# Editing a minibinder against a YbhB/YbcL family protein

The target is a YbhB/YbcL family Raf kinase inhibitor-like protein from Streptacidiphilus.

Target sequence: MHRTTVRTAALVAPLLALAGCGSSSAPAQSSTPAAITLTSSAFADSQTIPTQYTCSGTGTIPPLSWTGVPKDTAWLALYMEDTSAADLTHWYTVEIPAGTTGVTEGQQPQGHIVTTYLPPCPEGGTEDDYVFTVYALPKGYSPTKIGKVIAFDPTGLHAHAIGEGTLTGTFYRKP

Starting binder: QEEKEEQERIYEYYAKQARQKYKEFKNLPEEEFKKKMREFQQELVANIDDIEVLRELYDLMKRLARERKR

Every structure here is computed rather than measured, as is every judgment that an edit strengthens, weakens or preserves binding.

## 1. Arg38Gln

The call on Arg38Gln: probably a worse binder. In the binder's second helix, Arg38 forms a salt bridge with target Asp153 and rests against Pro154. Glutamine instead hydrogen-bonds to the backbone of target Asp87, and the pose shifts. A neutral amide seems a poor trade for the charge pair. The starting design remains the baseline.

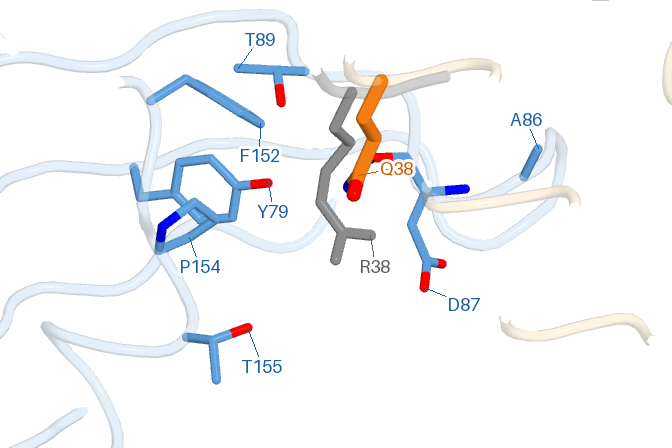
Arg38Gln near target Asp87, Phe152 and Pro154, with the old side chain gray, the new one orange and target residues blue. In every panel, a dashed line is a polar contact in that particular model; the text counts only contacts that most of the models share.

## 2. Arg38Tyr and Gln41Trp

Next come Arg38Tyr and Gln41Trp, which sharply diminish predicted binding. Gln41, a turn along from Arg38, normally lies against target Leu88 and Thr89 and hydrogen-bonds to the Thr89 backbone. The mutant cannot be placed reliably. Lost polar contacts or added aromatic bulk could be responsible, and both edits are dropped.

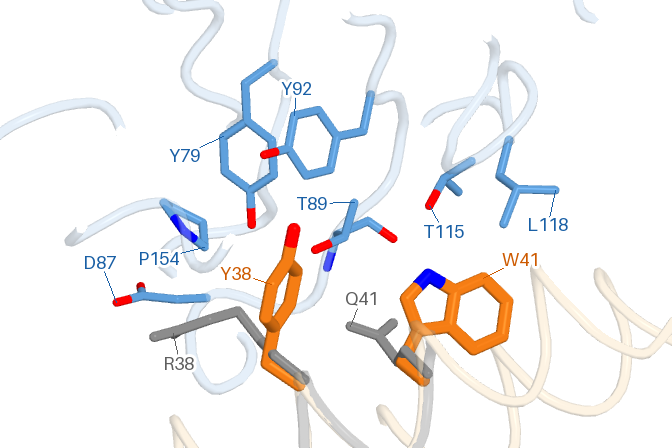
Arg38Tyr and Gln41Trp laid onto the earlier design's pose, near target Asp87, Thr89 and Pro154.

## 3. Gln41Asn and Glu52Leu

For Gln41Asn with Glu52Leu, the computed verdict is much worse binding. Again no dependable pose emerges. Asparagine keeps the amide but is one carbon shorter, so it may not reach the backbone of target Thr89. Glu52, in helix 3, has no lasting target contact, making position 41 the likelier cause, though the edits are not separated.

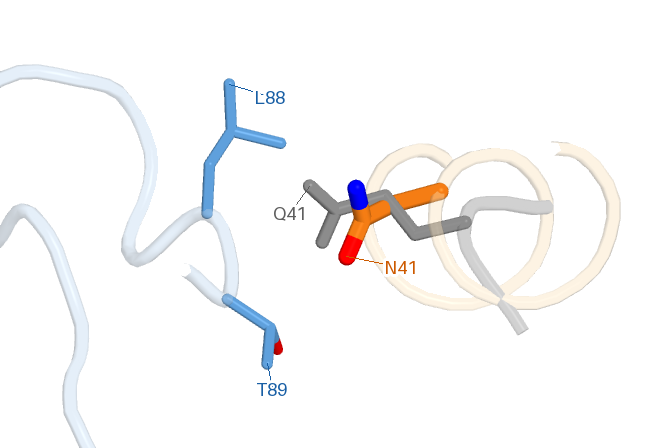
Gln41Asn beside target Leu88 and Thr89.

## 4. Ile51Leu

When Ile51Leu enters the baseline, predicted binding is essentially unchanged. Ile51 in helix 3 sits against target Leu118, whereas leucine only grazes Thr116. The exact shape of this hydrophobic side chain appears to matter little, and isoleucine stays.

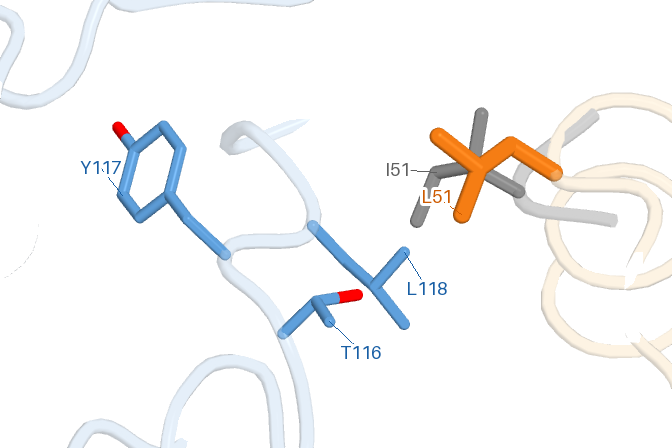
Ile51Leu near target Thr116, Tyr117 and Leu118.

## 5. Glu52Asp and Arg66Met

Following Glu52Asp and Arg66Met, the binder is expected to hold less tightly. Arg66, late in helix 3, forms salt bridges with target Glu123 and Asp128, which uncharged methionine cannot do. That is a plausible cost, but the mutant's pose is uncertain, and aspartate at position 52 may also make the helix less stable. Neither edit is kept.

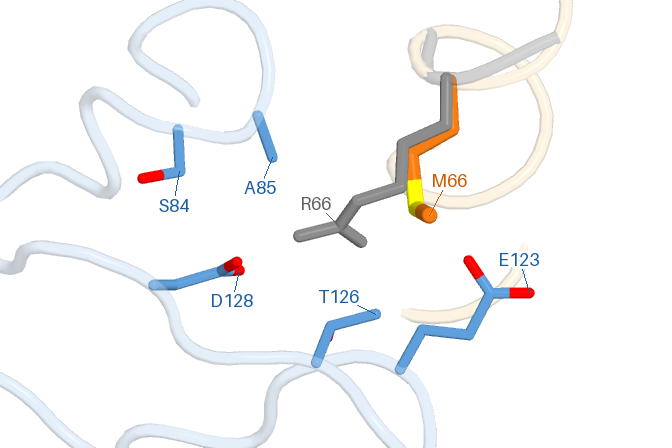
Arg66Met laid onto the earlier design's pose, near target Glu123, Thr126 and Asp128.

## 6. Tyr13Glu and Asp49Pro

The Tyr13Glu, Asp49Pro mutant probably binds about as well as the baseline. Position 13 lies in the binder's first helix and position 49 in the loop before its third. Neither holds a consistent target contact before or after, which fits the flat result. The baseline stands.

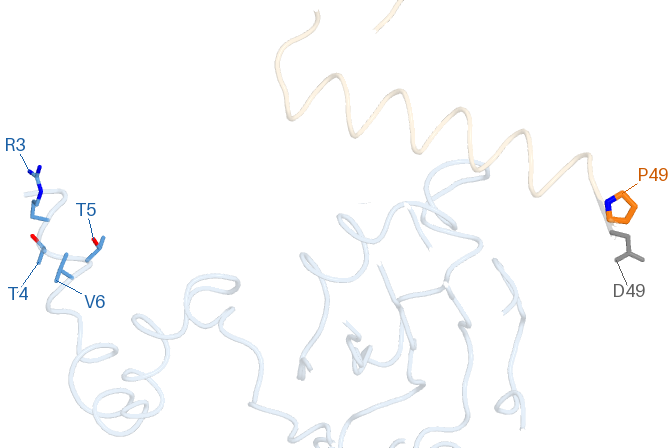
Asp49Pro with target Arg3, Thr4, Thr5 and Val6.

## 7. Phe33Met and Asp59Met

The call on Phe33Met with Asp59Met: probably neutral. Either residue at position 33, in helix 2, just brushes target Ala86. In helix 3, Met59 settles against target Cys121, which aspartate scarcely reaches, while binder Arg38 loses touch with target Pro154. These small changes bring no evident gain and are not kept.

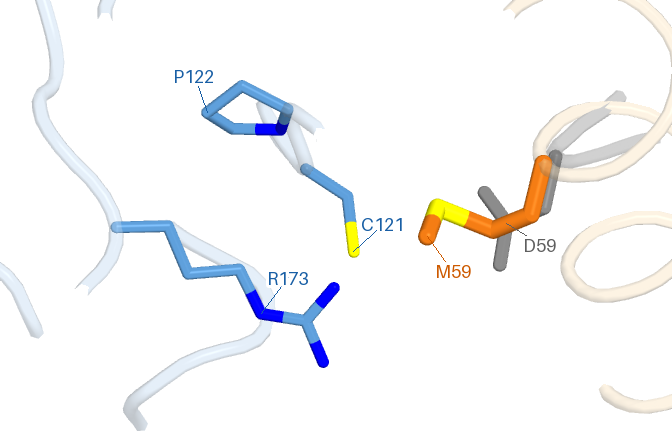
Asp59Met near target Cys121, Pro122 and Arg173.

## 8. Lys23Glu and Lys62Arg

Next are Lys23Glu and Lys62Arg, which enhance predicted binding. Position 23, in helix 1, stays out of regular contact with the target. Lys62, in helix 3, pairs with target Asp82, hydrogen-bonds to His90 and touches Ala85. Arginine keeps Ala85 but turns toward Pro122 and Glu123, forming a hydrogen bond with Thr126 and a salt bridge with Asp128. Its broad guanidinium group is well suited to engaging several polar partners.

The pose shifts too. Binder Arg38 and Gln41 now meet target Phe152, and Gln42 meets Ala151, while the salt bridges from Arg38 to target Asp153 and from Arg66 to target Glu123 disappear. The contacts point to Arg62, without ruling out help from Glu23. Both edits enter the baseline.

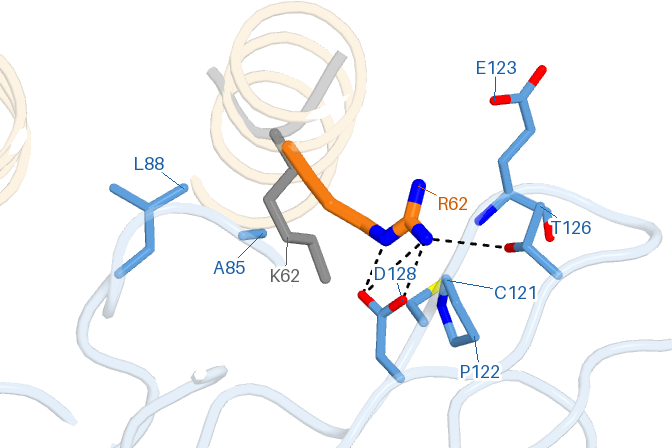
Lys62Arg among target Ala85, Pro122, Glu123, Thr126 and Asp128.

## 9. Arg62Lys and Arg63Asn

For Arg62Lys with Arg63Asn, the computed verdict is worse binding. Lysine returns to target Asp82 and His90, giving up Thr126 and Asp128. Next door, the short Asn63 hardly reaches target Glu123, which Arg63 lies against. Binder Phe33 and Ala65 also lose target Ala86 and Ala85, respectively. Long, positive side chains seem to suit this acidic patch, and both arginines stay.

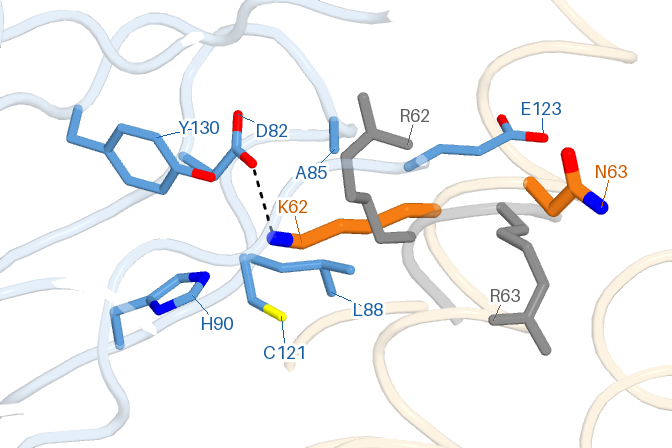
Arg62Lys and Arg63Asn near target Asp82, His90 and Glu123.

## 10. Gln42Asn and Met61Ile

When Gln42Asn and Met61Ile are introduced, predicted binding weakens. In helix 2, Asn42 preserves glutamine's contacts with target Ala151 and Phe152, including the hydrogen bond to the Phe152 backbone, and adds Ile146. In helix 3, Ile61 meets target Leu88 as methionine does. Binder Val45 loses target Thr115, but the contacts otherwise do little to explain the decline. Both edits are discarded.

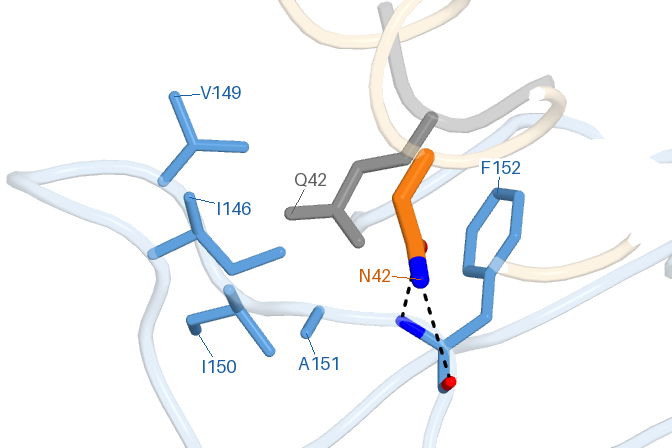
Gln42Asn near target Ile146, Ala151 and Phe152.

## 11. Arg55Gln and Asp59Lys

Following Arg55Gln and Asp59Lys, the binder is expected to hold more tightly. Both original residues, a turn apart in helix 3, only skim target Cys121. Gln55 now hydrogen-bonds to the backbone of target Pro119, Lys59 lies against Cys121, and binder Arg66 gains contact with target Ala85.

Lys59 also brings its positive charge near target Arg173, normally an unfavorable arrangement. The closer fit to the loop may outweigh that, though neither edit can be credited alone. Both join the baseline.

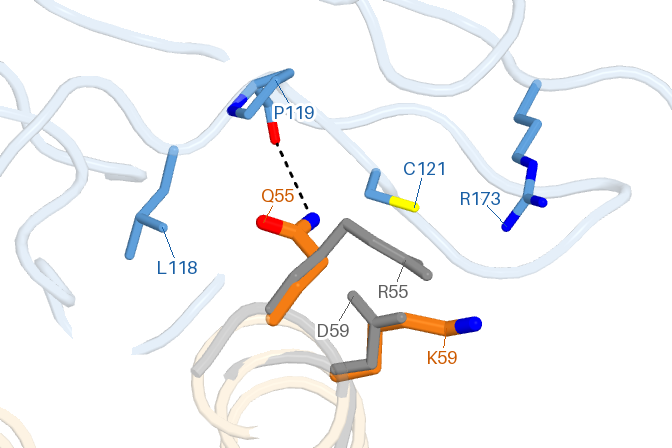
Arg55Gln and Asp59Lys near target Pro119, Cys121 and Arg173.

## 12. Gln55Met and Arg63Glu

The Gln55Met, Arg63Glu mutant probably binds about equally well. Methionine trades the backbone hydrogen bond for packing against target Leu118, Pro119 and Cys121. Glu63 replaces the baseline's salt bridge to target Glu123 with neighboring negative charges, and binder Gln41 and Gln42 loosen their hold around target Phe152. The new packing may offset these losses, or they may matter little. The baseline is retained.

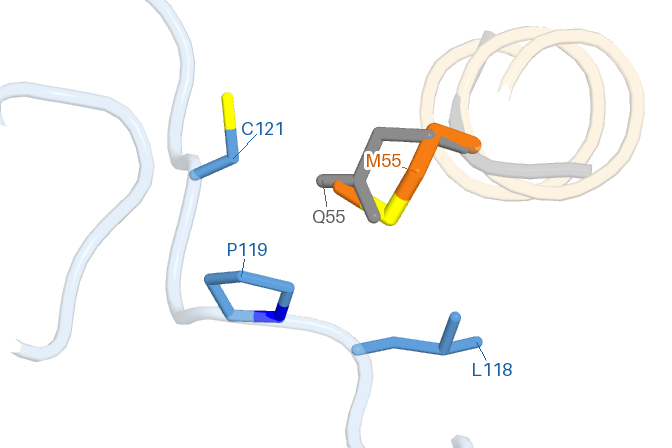
Gln55Met against target Leu118, Pro119 and Cys121.

## 13. Gln42Leu and Tyr58Phe

The call on Gln42Leu with Tyr58Phe: probably a much worse binder. Leucine cannot make glutamine's hydrogen bond to the backbone of target Phe152 and ends up against the charged Asp153. In helix 3, Phe58 meets target Thr115, whereas tyrosine rests on His90.

The pose moves, with binder Arg38 leaving target Phe152 and Pro154 for Glu81 and Asp87, and Gln41 slipping off target Thr89. Each edit removes a hydrogen-bonding group, so either could drive the rearrangement. Neither is kept.

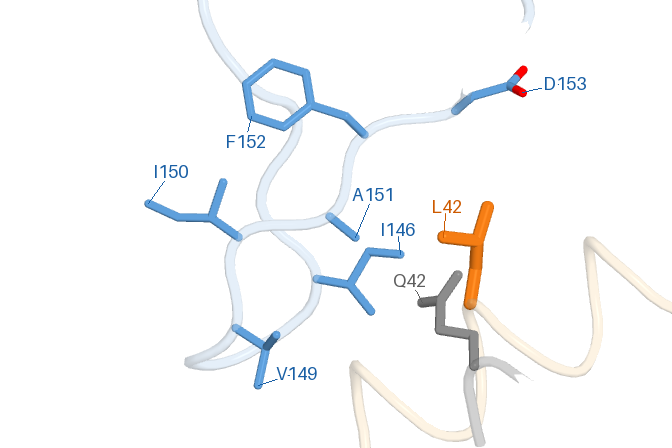
Gln42Leu near target Ala151, Phe152 and Asp153.

## 14. Tyr58Thr

Next is Tyr58Thr, which enhances predicted binding. The ring that rests on target His90 gives way to a small side chain that only lightly touches Leu88, His90 and Leu118. Binder Ile51 moves from target Leu118 to Thr116, while Arg38 and Val45 lose target Pro154 and Phe152, respectively.

The gain belongs to this single edit, yet the contacts offer no clear reason for it. Perhaps less bulk lets the helix sit more comfortably. Thr58 joins the baseline.

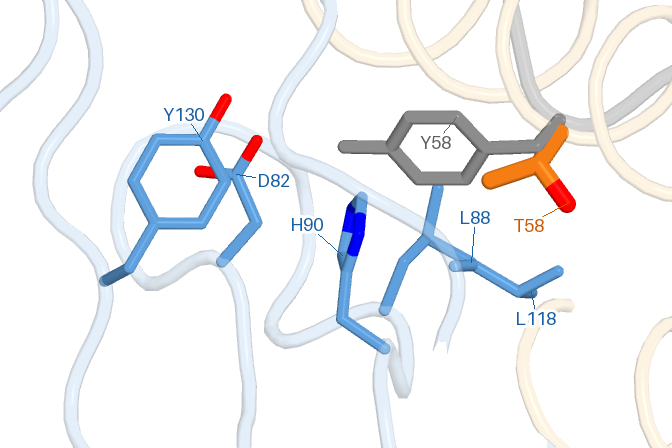
Tyr58Thr among target Leu88, His90 and Leu118.

## 15. Leu54Glu and Ala65Arg

For Leu54Glu with Ala65Arg, both in helix 3, the computed verdict is much worse binding. Glu54 presses on target Leu118, which leucine only grazes. Arg65 extends beyond alanine's contact with target Ala85 to Ala86 and Leu88, and hydrogen-bonds to the backbones of Ala86 and Asp87.

Despite these additions, binder Gln41, Val45 and Ile51 lose target Leu88, Thr115 and Thr116, respectively. A charge against a hydrophobic residue may be costly, or arginine may crowd a spot that suits alanine. Both edits are dropped.

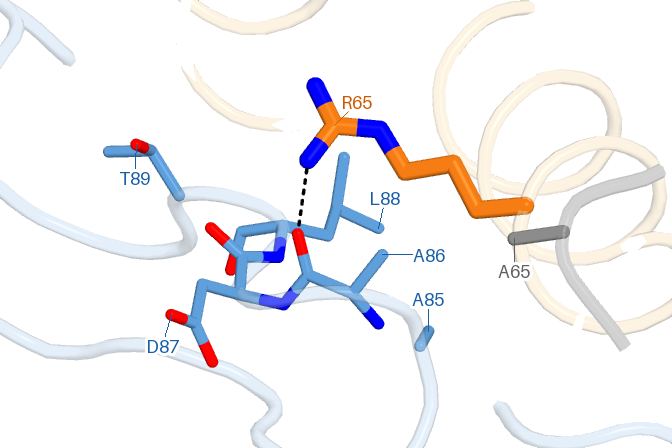
Ala65Arg beside target Ala85, Ala86, Asp87 and Leu88.

## 16. Gln41Leu and Arg66Lys

When Gln41Leu and Arg66Lys are introduced, predicted binding weakens greatly, and no reliable pose is found. Leucine lacks the amide that Gln41 offers the backbone of target Thr89. Lysine keeps Arg66's charge but may not reproduce its contacts with target Ala85 and Asp128. The recurring trouble at position 41 suggests a need for glutamine, though it always comes with a second edit. The baseline stands.

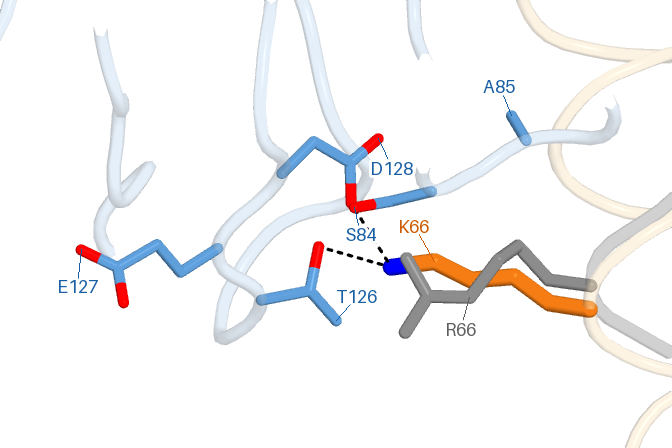
Arg66Lys near target Ala85, Thr126 and Asp128.

## 17. Ala46Asn and Arg62Lys

Following Ala46Asn and Arg62Lys, the binder is expected to hold far less tightly. In helix 2, Ala46 nestles against target Val149 and makes a backbone hydrogen bond to Lys148. The larger asparagine maintains neither contact. Lys62 again chooses target Asp82 and His90 over Thr126 and Asp128, and binder Gln55, Lys59 and Ala65 lose their respective holds on target Pro119, Cys121 and Ala85. Both helices appear to loosen, and neither edit is kept.

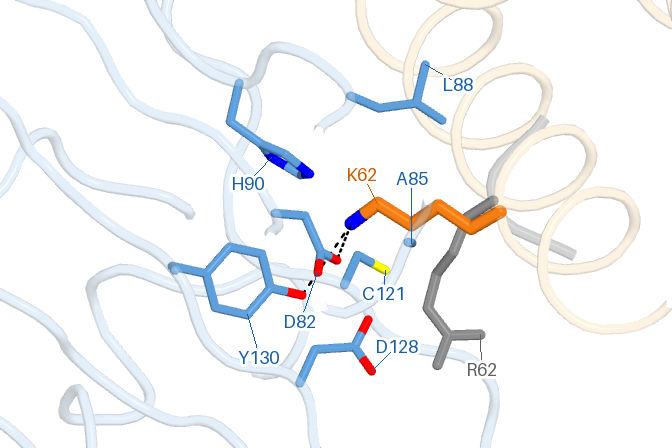
Arg62Lys near target Asp82, His90 and Asp128.

## 18. Gln42Trp and Gln55Tyr

The Gln42Trp, Gln55Tyr mutant probably binds about as well as the baseline. Gln42 by now touches target Val149 and Phe152 and hydrogen-bonds to the Ile150 backbone. Tryptophan instead bonds to target Thr89 and covers Ile146, Asp153 and Pro154. Tyr55 keeps a hydrogen bond to the target's Pro119 backbone while lying along Leu118, Pro119 and Cys121. These positions seem to have room for rings that also hydrogen-bond, but with no net gain the glutamines stay.

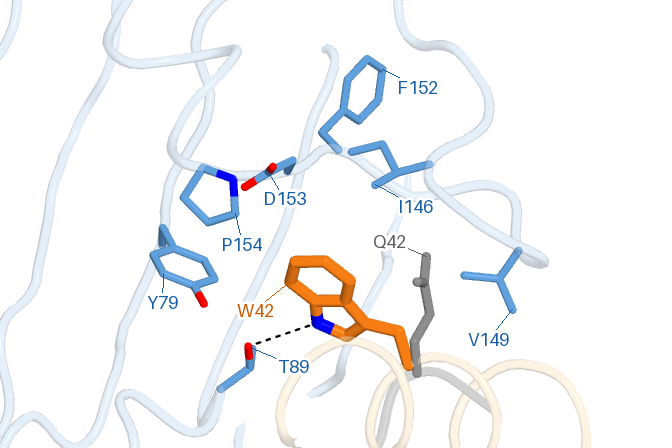
Gln42Trp near target Thr89, Ile146, Asp153 and Pro154.

## The resulting design

The best design is mutant 14, carrying Lys23Glu, Arg55Gln, Tyr58Thr, Asp59Lys and Lys62Arg. It is predicted to bind far better than the start, with a confidently modelled interface.

Final binder: QEEKEEQERIYEYYAKQARQKYEEFKNLPEEEFKKKMREFQQELVANIDDIEVLQELTKLMRRLARERKR

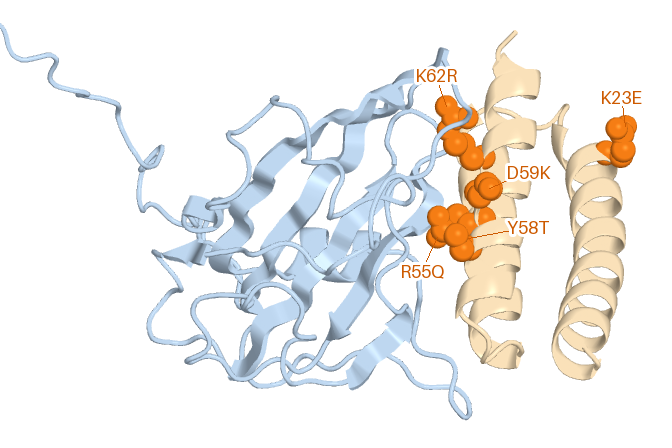
The final complex, with the target pale blue, the binder pale orange and side chains that differ from the start as orange spheres.

## What this target wants

Binder helices 2 and 3 carry the modelled interface. On helix 2, the predictions favor Arg38 by target Phe152 and Asp153, Gln41 reaching the target's Thr89 backbone, and a small Ala46 against target Val149. Binder Lys34 pairs with target Asp87 and Val45 meets target Thr115, though neither is varied. Position 42 accommodates glutamine or tryptophan, while mutants with asparagine or leucine fare worse.

On helix 3, they favor Arg62 and Arg66 by target Asp128, a small threonine at 58, and Gln55 with Lys59 along the target loop from Pro119 to Cys121. Position 55 also appears to accept methionine or tyrosine. Met61 against target Leu88 and Ala65 against target Ala85 look worth keeping.

The predictions argue against replacing Gln41, removing the positive charge at 38 or 66, returning to lysine at 62, enlarging Ala46, or pairing Glu54 with Arg65. Most of this evidence comes from paired edits, with only the preferences at 38 and 58 shown in isolation. Extra contacts alone are no guide, since removing a large ring improves predicted binding at 58, while adding rings at 42 and 55 leaves it about level.